The target is an archaeal DUF1947 domain-containing protein.

Target sequence: MARAGRELKLKGRHRLKEKEARRILEGLKENFGIELEEESLDIARLGEVEVILSRKEPLLFRRPGEVWVPTLYLLLKHPEAKRRVTVDMGGVKAVSGGANVMAPGVVDCYREVKEGDIVWVADERHGRPLAVGVALMDSEKMVRERRGVAVKSLHHVGDRIWEIGAETS

Starting binder sequence: IEEELEELGKDNPLKLPQVYLHFYVSFMMEIKRLEKAEQTEENKKRLKEAKEDAAFFWKKFKEAAAKIEPEDAAKFYRLARRVQ

Folding the sequences together gives this model.
């Protein structure tokens, strides 16, 4: 069975302007405590999505007009990043498959998370990034609440953004 | 963890090897970081554990990759080689 219509490729890749790159780096440090070591960043499009890359790795993505979202590749390099939401082992399967994080599955949340923040999701046992998404609850509610969606998934293992880093032939 | 992840493969056969590969890559990157870090007793312990975890997920990845189309498996093996 062909997958022709939705196998997107990066287009229009070019060097990100210095002023915009600086703004992005400042945002990463402020929001996630991440300091990039990459010397230069490129920007490209994957369909309607803008992607920031260093060499073969996508580091950030967004839809036009929205905030920049870190990829799992960036978070793999920064296990100390802020805004971590930790899920129990029961939630690992669903979240790895692209499901939203349900509140009963949350075992811990970075103390300064607010509703609307971009957060990353890690498993309880290994501490490895499984997904990135939008917090729908603040940190206190996320751990206390036993119902509802805690994090709306935006990016997970095996999605189109993840595949950019895997497909480098 | 194994039982939980195996359920992913029922709906999308490529998802399971992707997830095992992702965990494997994660621990390989951890190993590289720890090998460059100061070799405290804590870091030596963490390095040993990361190597054990990497080996586990590598085994699981190979088992899952054997069940999918060779062309798809080859793409995943190429990604794995980048961290080896």
């Amino acid at each position: 069975m062909a997958r022709a219509g939705r196998e997107l490729k990066l287009k229009g890749r070019h060097r990100l302007k210095e002023k915009e790159a600086r703004r992005i780096l400042e945002g990463l440090k402020e929001n996630f405590g991440i300091e990039l070591e990459e010397e230069s960043l490129d920007i490209a499009r994957l369909g309607e999505v803008e992607v920031i890359l260093s060499r073969k790795e996508p580091l950030l993505f967004r839809r036009p007009g929205e905030v920049w979202v870190p990829t799992l590749y960036l978070l793999l390099k920064h296990p100390e990043a802020k805004r971590r939401v930790t899920v129990d082992m029961g939630g690992v399967k669903a979240v790895s498959g692209g499901a939203n994080v349900m509140a009963p599955g949350v075992v811990d949340c970075y103390r300064e998370v607010k509703e609307g923040d971009i957060v990353w999701v890690a498993d309880e046992r290994h501490g490895r990034p499984l997904a990135v998404g939008v917090a729908l609850m603040d940190s206190e509610k996320m751990v206390r609440e036993r119902r509802g969606v805690a994090v709306k998934s935006l990016h997970h293992v095996g999605d189109r953004i993840w595949e950019i880093g895997a497909e480098t032939s | 963890i194994e039982e939980e992840l195996e359920e992913l493969g029922k709906d999308n056969p490529l998802k399971l090897p992707q997830v095992y590969l992702h965990f494997y890559v994660s621990f390989m990157m951890e190993i590289k970081r720890l090998e460059k870090a100061e070799q405290t007793e804590e870091n030596k312990k963490r390095l040993k554990e990361a190597k054990e975890d990497a080996a586990f997920f590598w085994k699981k990845f190979k088992e899952a990759a054997a069940k999918i189309e060779p062309e798809d498996a080859a793409k995943f093996y190429r990604l794995a080689r980048r961290v080896q």

All structures and binding outcomes here come from computation, and none has been measured.

## Round 1: H22T

H22T, in the binder's second helix, is predicted to strongly disfavor binding. His22 nestles among the target's Leu72, Leu76, Val157 and Trp162, hydrogen-bonding to Trp162 and the Pro129 backbone. With threonine, no reliable bound structure emerges, probably because it is too short to fill this pocket and reach those partners. The starting design remains the baseline.

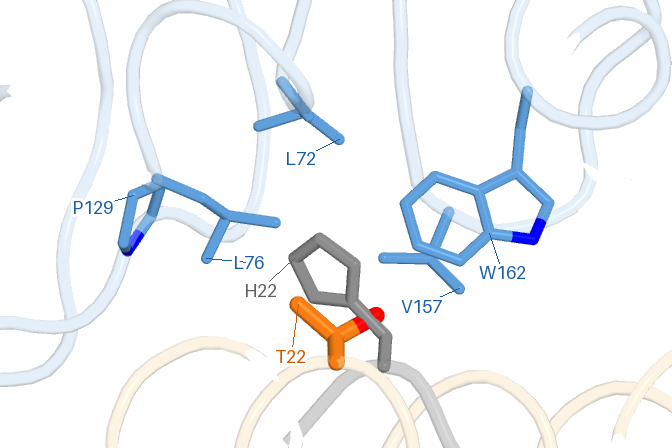
H22T, with the old side chain gray, the new one orange, and target residues Leu72, Leu76, Pro129, Val157 and Trp162 blue. These views use one predicted model apiece and draw its polar contacts as dashes; the discussion ignores those that don't recur across predictions.

## Round 2: I1M and D11E

Judged against the baseline, the I1M and D11E variant has a firmer predicted hold. At the binder's tip, Met1 keeps isoleucine's contact with target Met89 and also reaches Val92. Loop residue Asp11 has no lasting partner, whereas the longer Glu11 forms a salt bridge with target Lys93. Extra reach may help at either position, and both edits enter the baseline.

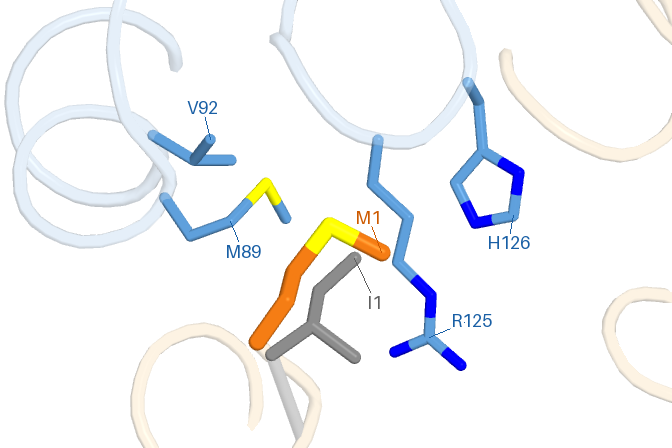
I1M with target Met89, Val92, Arg125 and His126.

## Round 3: E30W

E30W appears highly detrimental to predicted binding. Glu30, in the second helix, pairs with the target's Arg128, while tryptophan finds no stable contact. Hydrogen bonds from the binder's Ser26 and Arg33 also disappear. A bulky, neutral ring seems a poor match for this positively charged loop, and Glu30 stays.

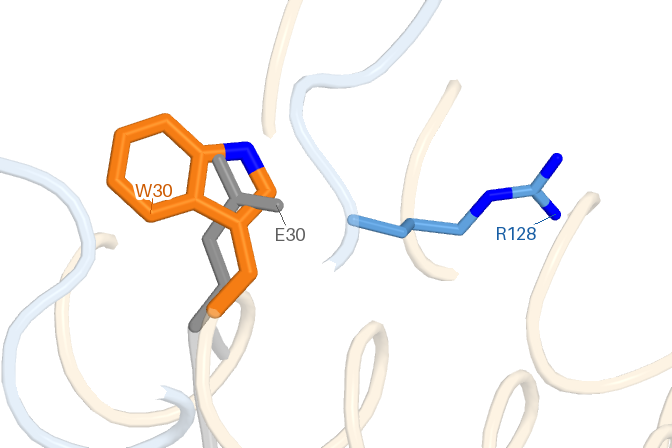
E30W with target Arg128.

## Round 4: H22F

H22F makes the binder bind much worse in the prediction. Phenylalanine offers a ring, as histidine does, but cannot hydrogen-bond to target Pro129 or Trp162, and the complex can no longer be modelled with confidence. The pocket apparently needs polar atoms as well as bulk. His22 stays.

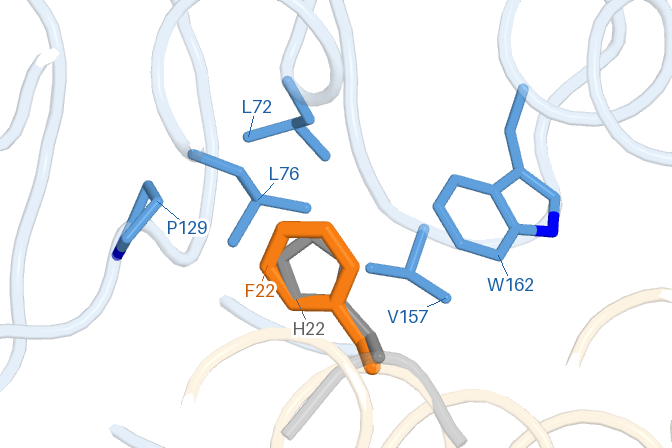
H22F with target Leu72, Leu76, Pro129, Val157 and Trp162.

## Round 5: F76Y

Against the baseline, F76Y likely wins on predicted binding. Phe76, in the binder's fourth helix, rests against target Trp162. Tyrosine keeps that contact, adds Ala166 and hydrogen-bonds to Glu163, which also gains a salt bridge from binder Lys75. The added hydroxyl plausibly suits a spot where a hydrophobic surface meets an acidic side chain. Tyr76 joins the baseline.

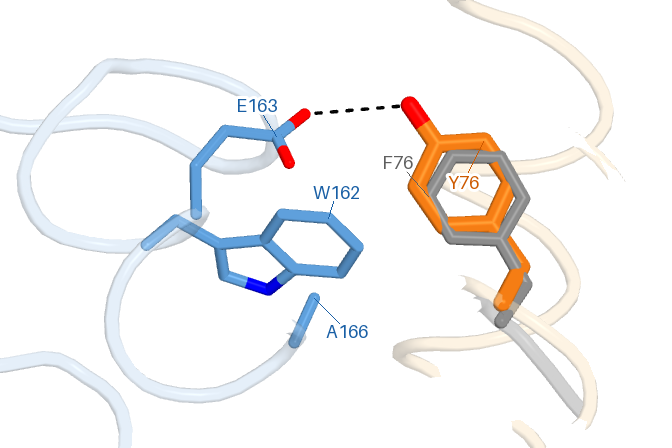
F76Y with target Trp162, Glu163 and Ala166.

## Round 6: K15H

With K15H, the binder is expected to hold the target less firmly. From a binder loop, Lys15 hydrogen-bonds to the target backbone at Ser96 and Val157. Histidine only grazes Gly97, presumably lacking the length and flexibility to reach those groups. Lys15 is retained.

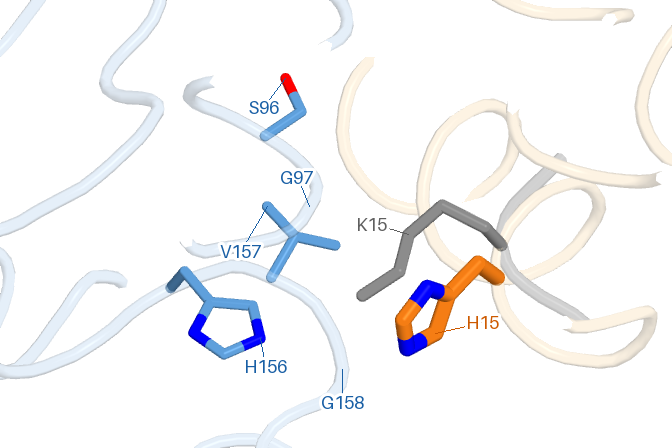
K15H with target Ser96, Gly97, His156, Val157 and Gly158.

## Round 7: V19Y and R33A

V19Y and R33A, both in the second helix, are predicted to disfavor binding heavily. Val19 only brushes target Ser96 and Val157; tyrosine lies against Val92 and Ser96, but binder Lys15 loses its backbone hydrogen bonds. Ala33 gives up arginine's hydrogen bond to the target's Leu76 backbone and its contact with Pro79. Crowding at 19, lost reach at 33, or both could be responsible. Neither edit is kept.

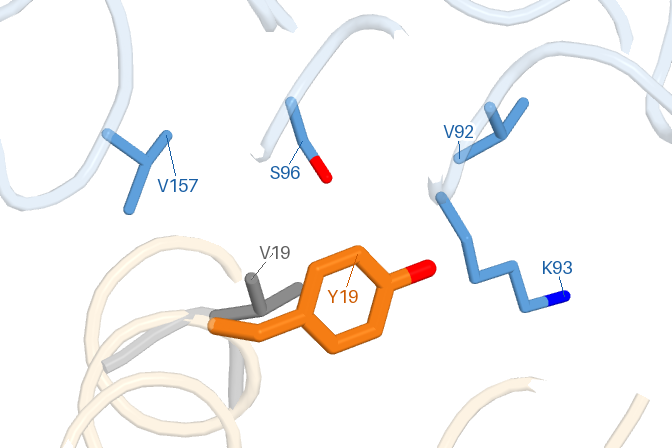
V19Y with target Val92, Lys93, Ser96 and Val157.

## Round 8: Q18R and Y76S

Compared with the baseline, the Q18R and Y76S variant has a looser modelled grip. Arg18, in the second helix, trades glutamine's hydrogen bond to target Glu163 for a salt bridge, staying against Trp162 but leaving Gly158. Ser76 loses tyrosine's contacts with Trp162, Glu163 and Ala166. The new charge pair may not repay the missing ring, though the effects cannot be separated. The baseline stands.

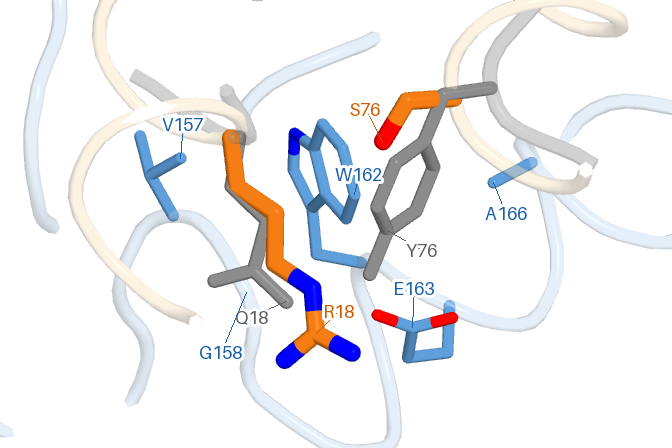
Q18R and Y76S with target Val157, Gly158, Trp162, Glu163 and Ala166.

## Round 9: E4R and F27L

Together, E4R and F27L appear beneficial to predicted binding. In the first helix, Arg4 gives up glutamate's contacts with target Met89 and Lys93. In the second, Leu27 touches target His126 and Arg128 just as phenylalanine does. Nearby, binder Val19 settles against Ser96 and Val157, and Phe23 against Val92, so the smaller leucine may let the helix seat better. Both edits are carried forward.

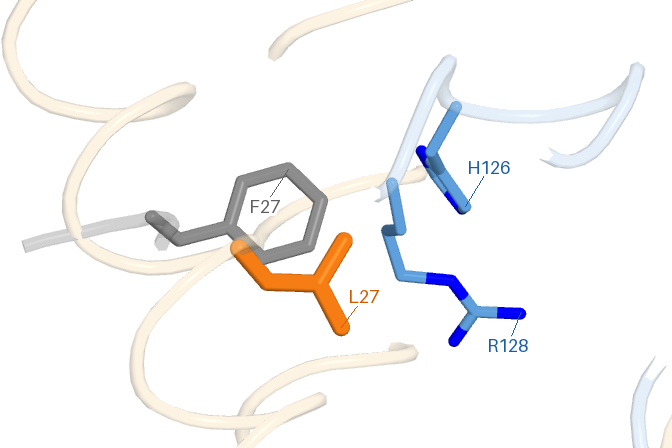
F27L with target His126 and Arg128.

## Round 10: P17A and H22T

P17A with H22T makes the binder's computed binding much worse. Position 17, in the second helix, has no persistent target contact as either residue. Thr22 keeps only target Val157 from histidine's pocket, and binder Gln18 and Val19 lose contacts too. Given round 1, threonine is the likely cause. Both edits are dropped.

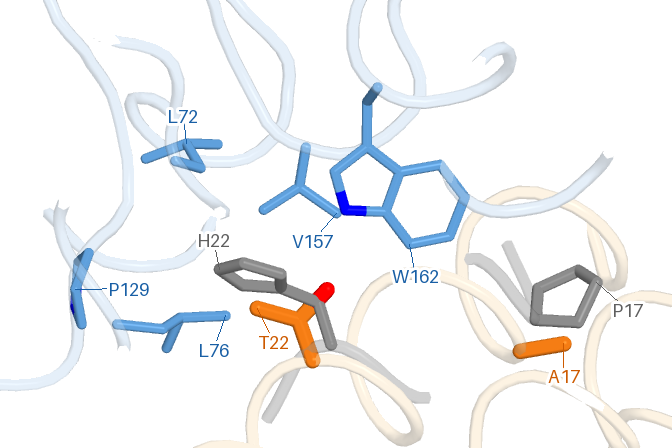
H22T and P17A with target Leu72, Leu76, Pro129, Val157 and Trp162.

## Round 11: L27F

Against the baseline, L27F likely loses on predicted binding, by a wide margin. Both side chains touch target His126 and Arg128, so the direct contacts do not explain it. However, binder His22 loses its packing against Trp162, and Glu30 its hydrogen bond to His126, suggesting that the ring shifts the helix. This reversal points to leucine as the useful edit in round 9, and Leu27 stays.

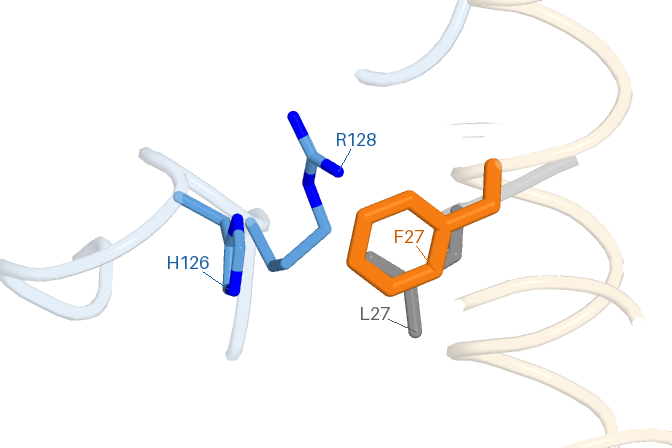
L27F with target His126 and Arg128.

## Round 12: L79E and R82S

With L79E and R82S, the binder is predicted to hold the target far less firmly. In the fourth helix, Leu79 lies against target Tyr73, Trp162, Ala166 and Ser169, while Arg82 forms a salt bridge with Glu57 and a hydrogen bond with Ser169. The variant yields no dependable bound structure. Placing a charge on a largely hydrophobic patch and removing a salt bridge could each be costly. The baseline is unchanged.

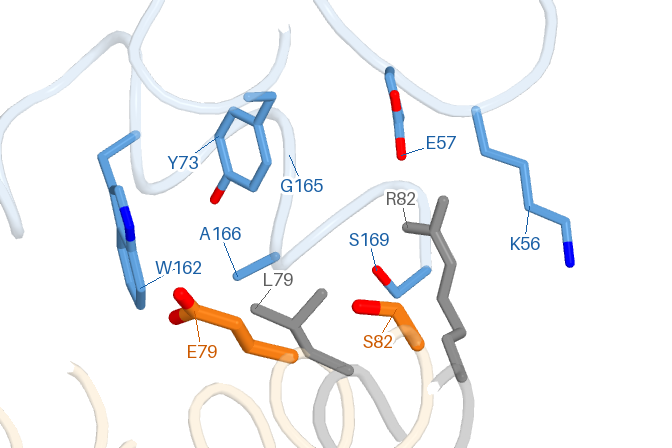
L79E and R82S, laid onto the earlier design's pose, with target Lys56, Glu57, Tyr73, Trp162, Gly165, Ala166 and Ser169.

## Round 13: L27F and E71A

L27F and E71A are computed to disfavor binding sharply. Position 71, in the fourth helix, stays clear of the target either way. Phe27 still meets target His126 and Arg128, but His22 again loses its packing on Trp162, and binder Glu30 and Asp53 lose contacts with His126. The resemblance to round 11 implicates Phe27. Neither edit is adopted.

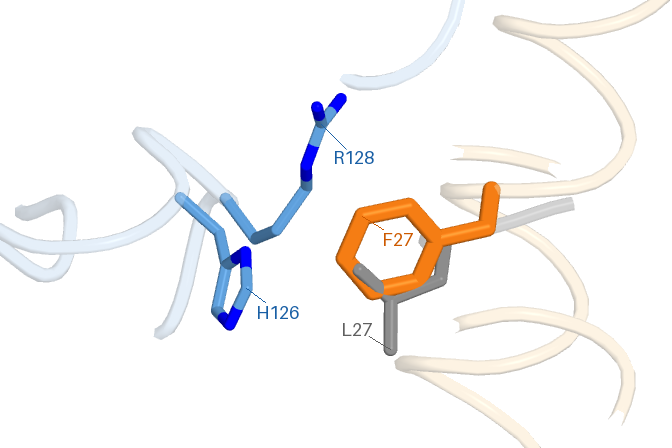
L27F with target His126 and Arg128.

## Round 14: H22T and M29F

Judged against the baseline, the H22T and M29F variant has a far looser predicted hold. It replaces the pocket-filling His22 along with Met29, which lies farther along the same helix against target Leu76 and Lys77. No trustworthy complex results. Since H22T alone does the same in round 1, this says little about Phe29. The baseline remains.

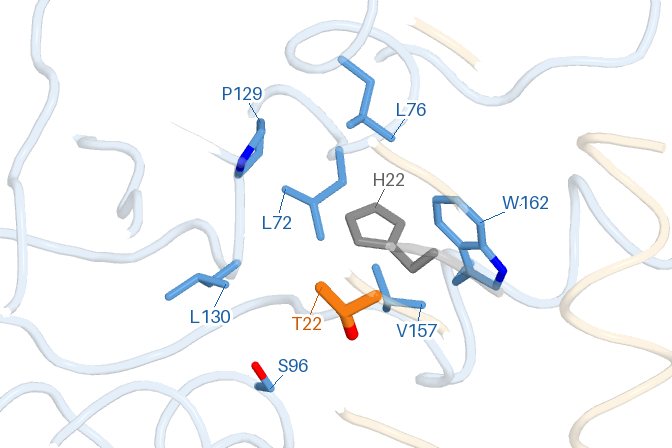
H22T with target Leu72, Leu76, Ser96, Pro129, Leu130, Val157 and Trp162.

## Round 15: V25M and D53N

V25M with D53N appears inconsequential for predicted binding. In the second helix, Val25 only skims target Leu76, whereas the longer methionine packs against it and Tyr73. In the third, neutral Asn53 loses aspartate's salt bridge to target Arg125 and hydrogen bond to His126; binder Leu27 and Glu30 also lose contacts with that loop. A gain and a loss may be cancelling. The baseline is kept.

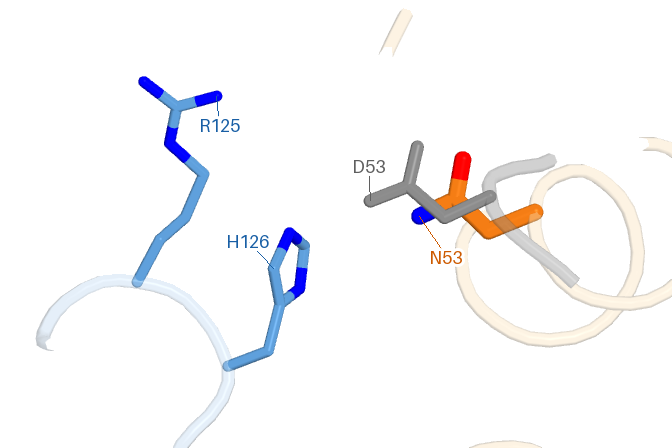
D53N with target Arg125 and His126.

## Round 16: Q18H and Y76F

Q18H with Y76F makes the binder bind much worse in the model. Gln18 and Tyr76 both pack against target Trp162 and hydrogen-bond to Glu163, and the variant has no confidently placed complex. Phenylalanine lacks the hydroxyl, and histidine may not reproduce glutamine's geometry. Earlier designs dock with Phe76, so His18 may contribute, but it is not tested alone. Neither edit is kept.

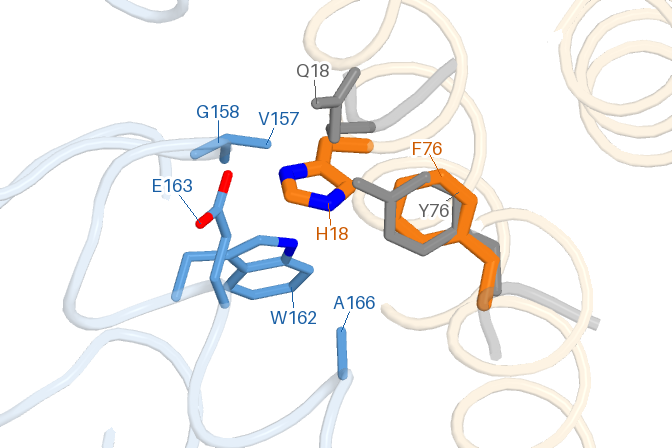
Q18H and Y76F with target Val157, Gly158, Trp162, Glu163 and Ala166.

## What the predictions favor

The best design is the round 9 baseline, carrying I1M, E4R, D11E, F27L and F76Y. Its interface is confidently modelled, and its predicted binding is far better than the starting design's.

Final binder sequence: MEERLEELGKENPLKLPQVYLHFYVSLMMEIKRLEKAEQTEENKKRLKEAKEDAAFFWKKFKEAAAKIEPEDAAKYYRLARRVQ

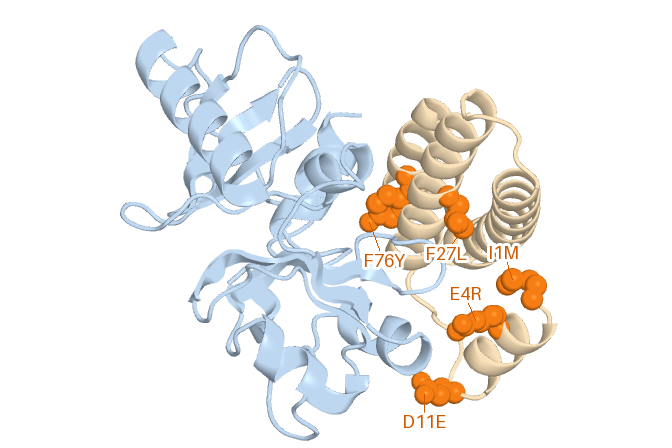
The final complex, with the target pale blue, the binder pale orange and side chains that differ from the start as orange spheres.

The binder's second and fourth helices carry most of the interface. At position 22, the predictions favor histidine, which both fills the pocket beside target Trp162 and hydrogen-bonds within it. Around Trp162 they favor hydrophobic packing from binder Leu21, Tyr76 and Leu79, with Gln18 and the Tyr76 hydroxyl reaching target Glu163.

Facing the target's Arg125 to Arg128 loop, the favored design has leucine at 27 and acidic side chains at 30 and 53. Long, basic side chains suit position 15 and, on evidence from paired edits only, 33 and 82. Met1, Arg4 and Glu11 make no steady contacts in the final model, so they offer weaker guidance.

The predictions argue against threonine or phenylalanine at 22, phenylalanine at 27, tryptophan at 30 and histidine at 15. Less certainly, they discourage a bulky ring at 19, a small side chain at 76 and a negative charge at 79.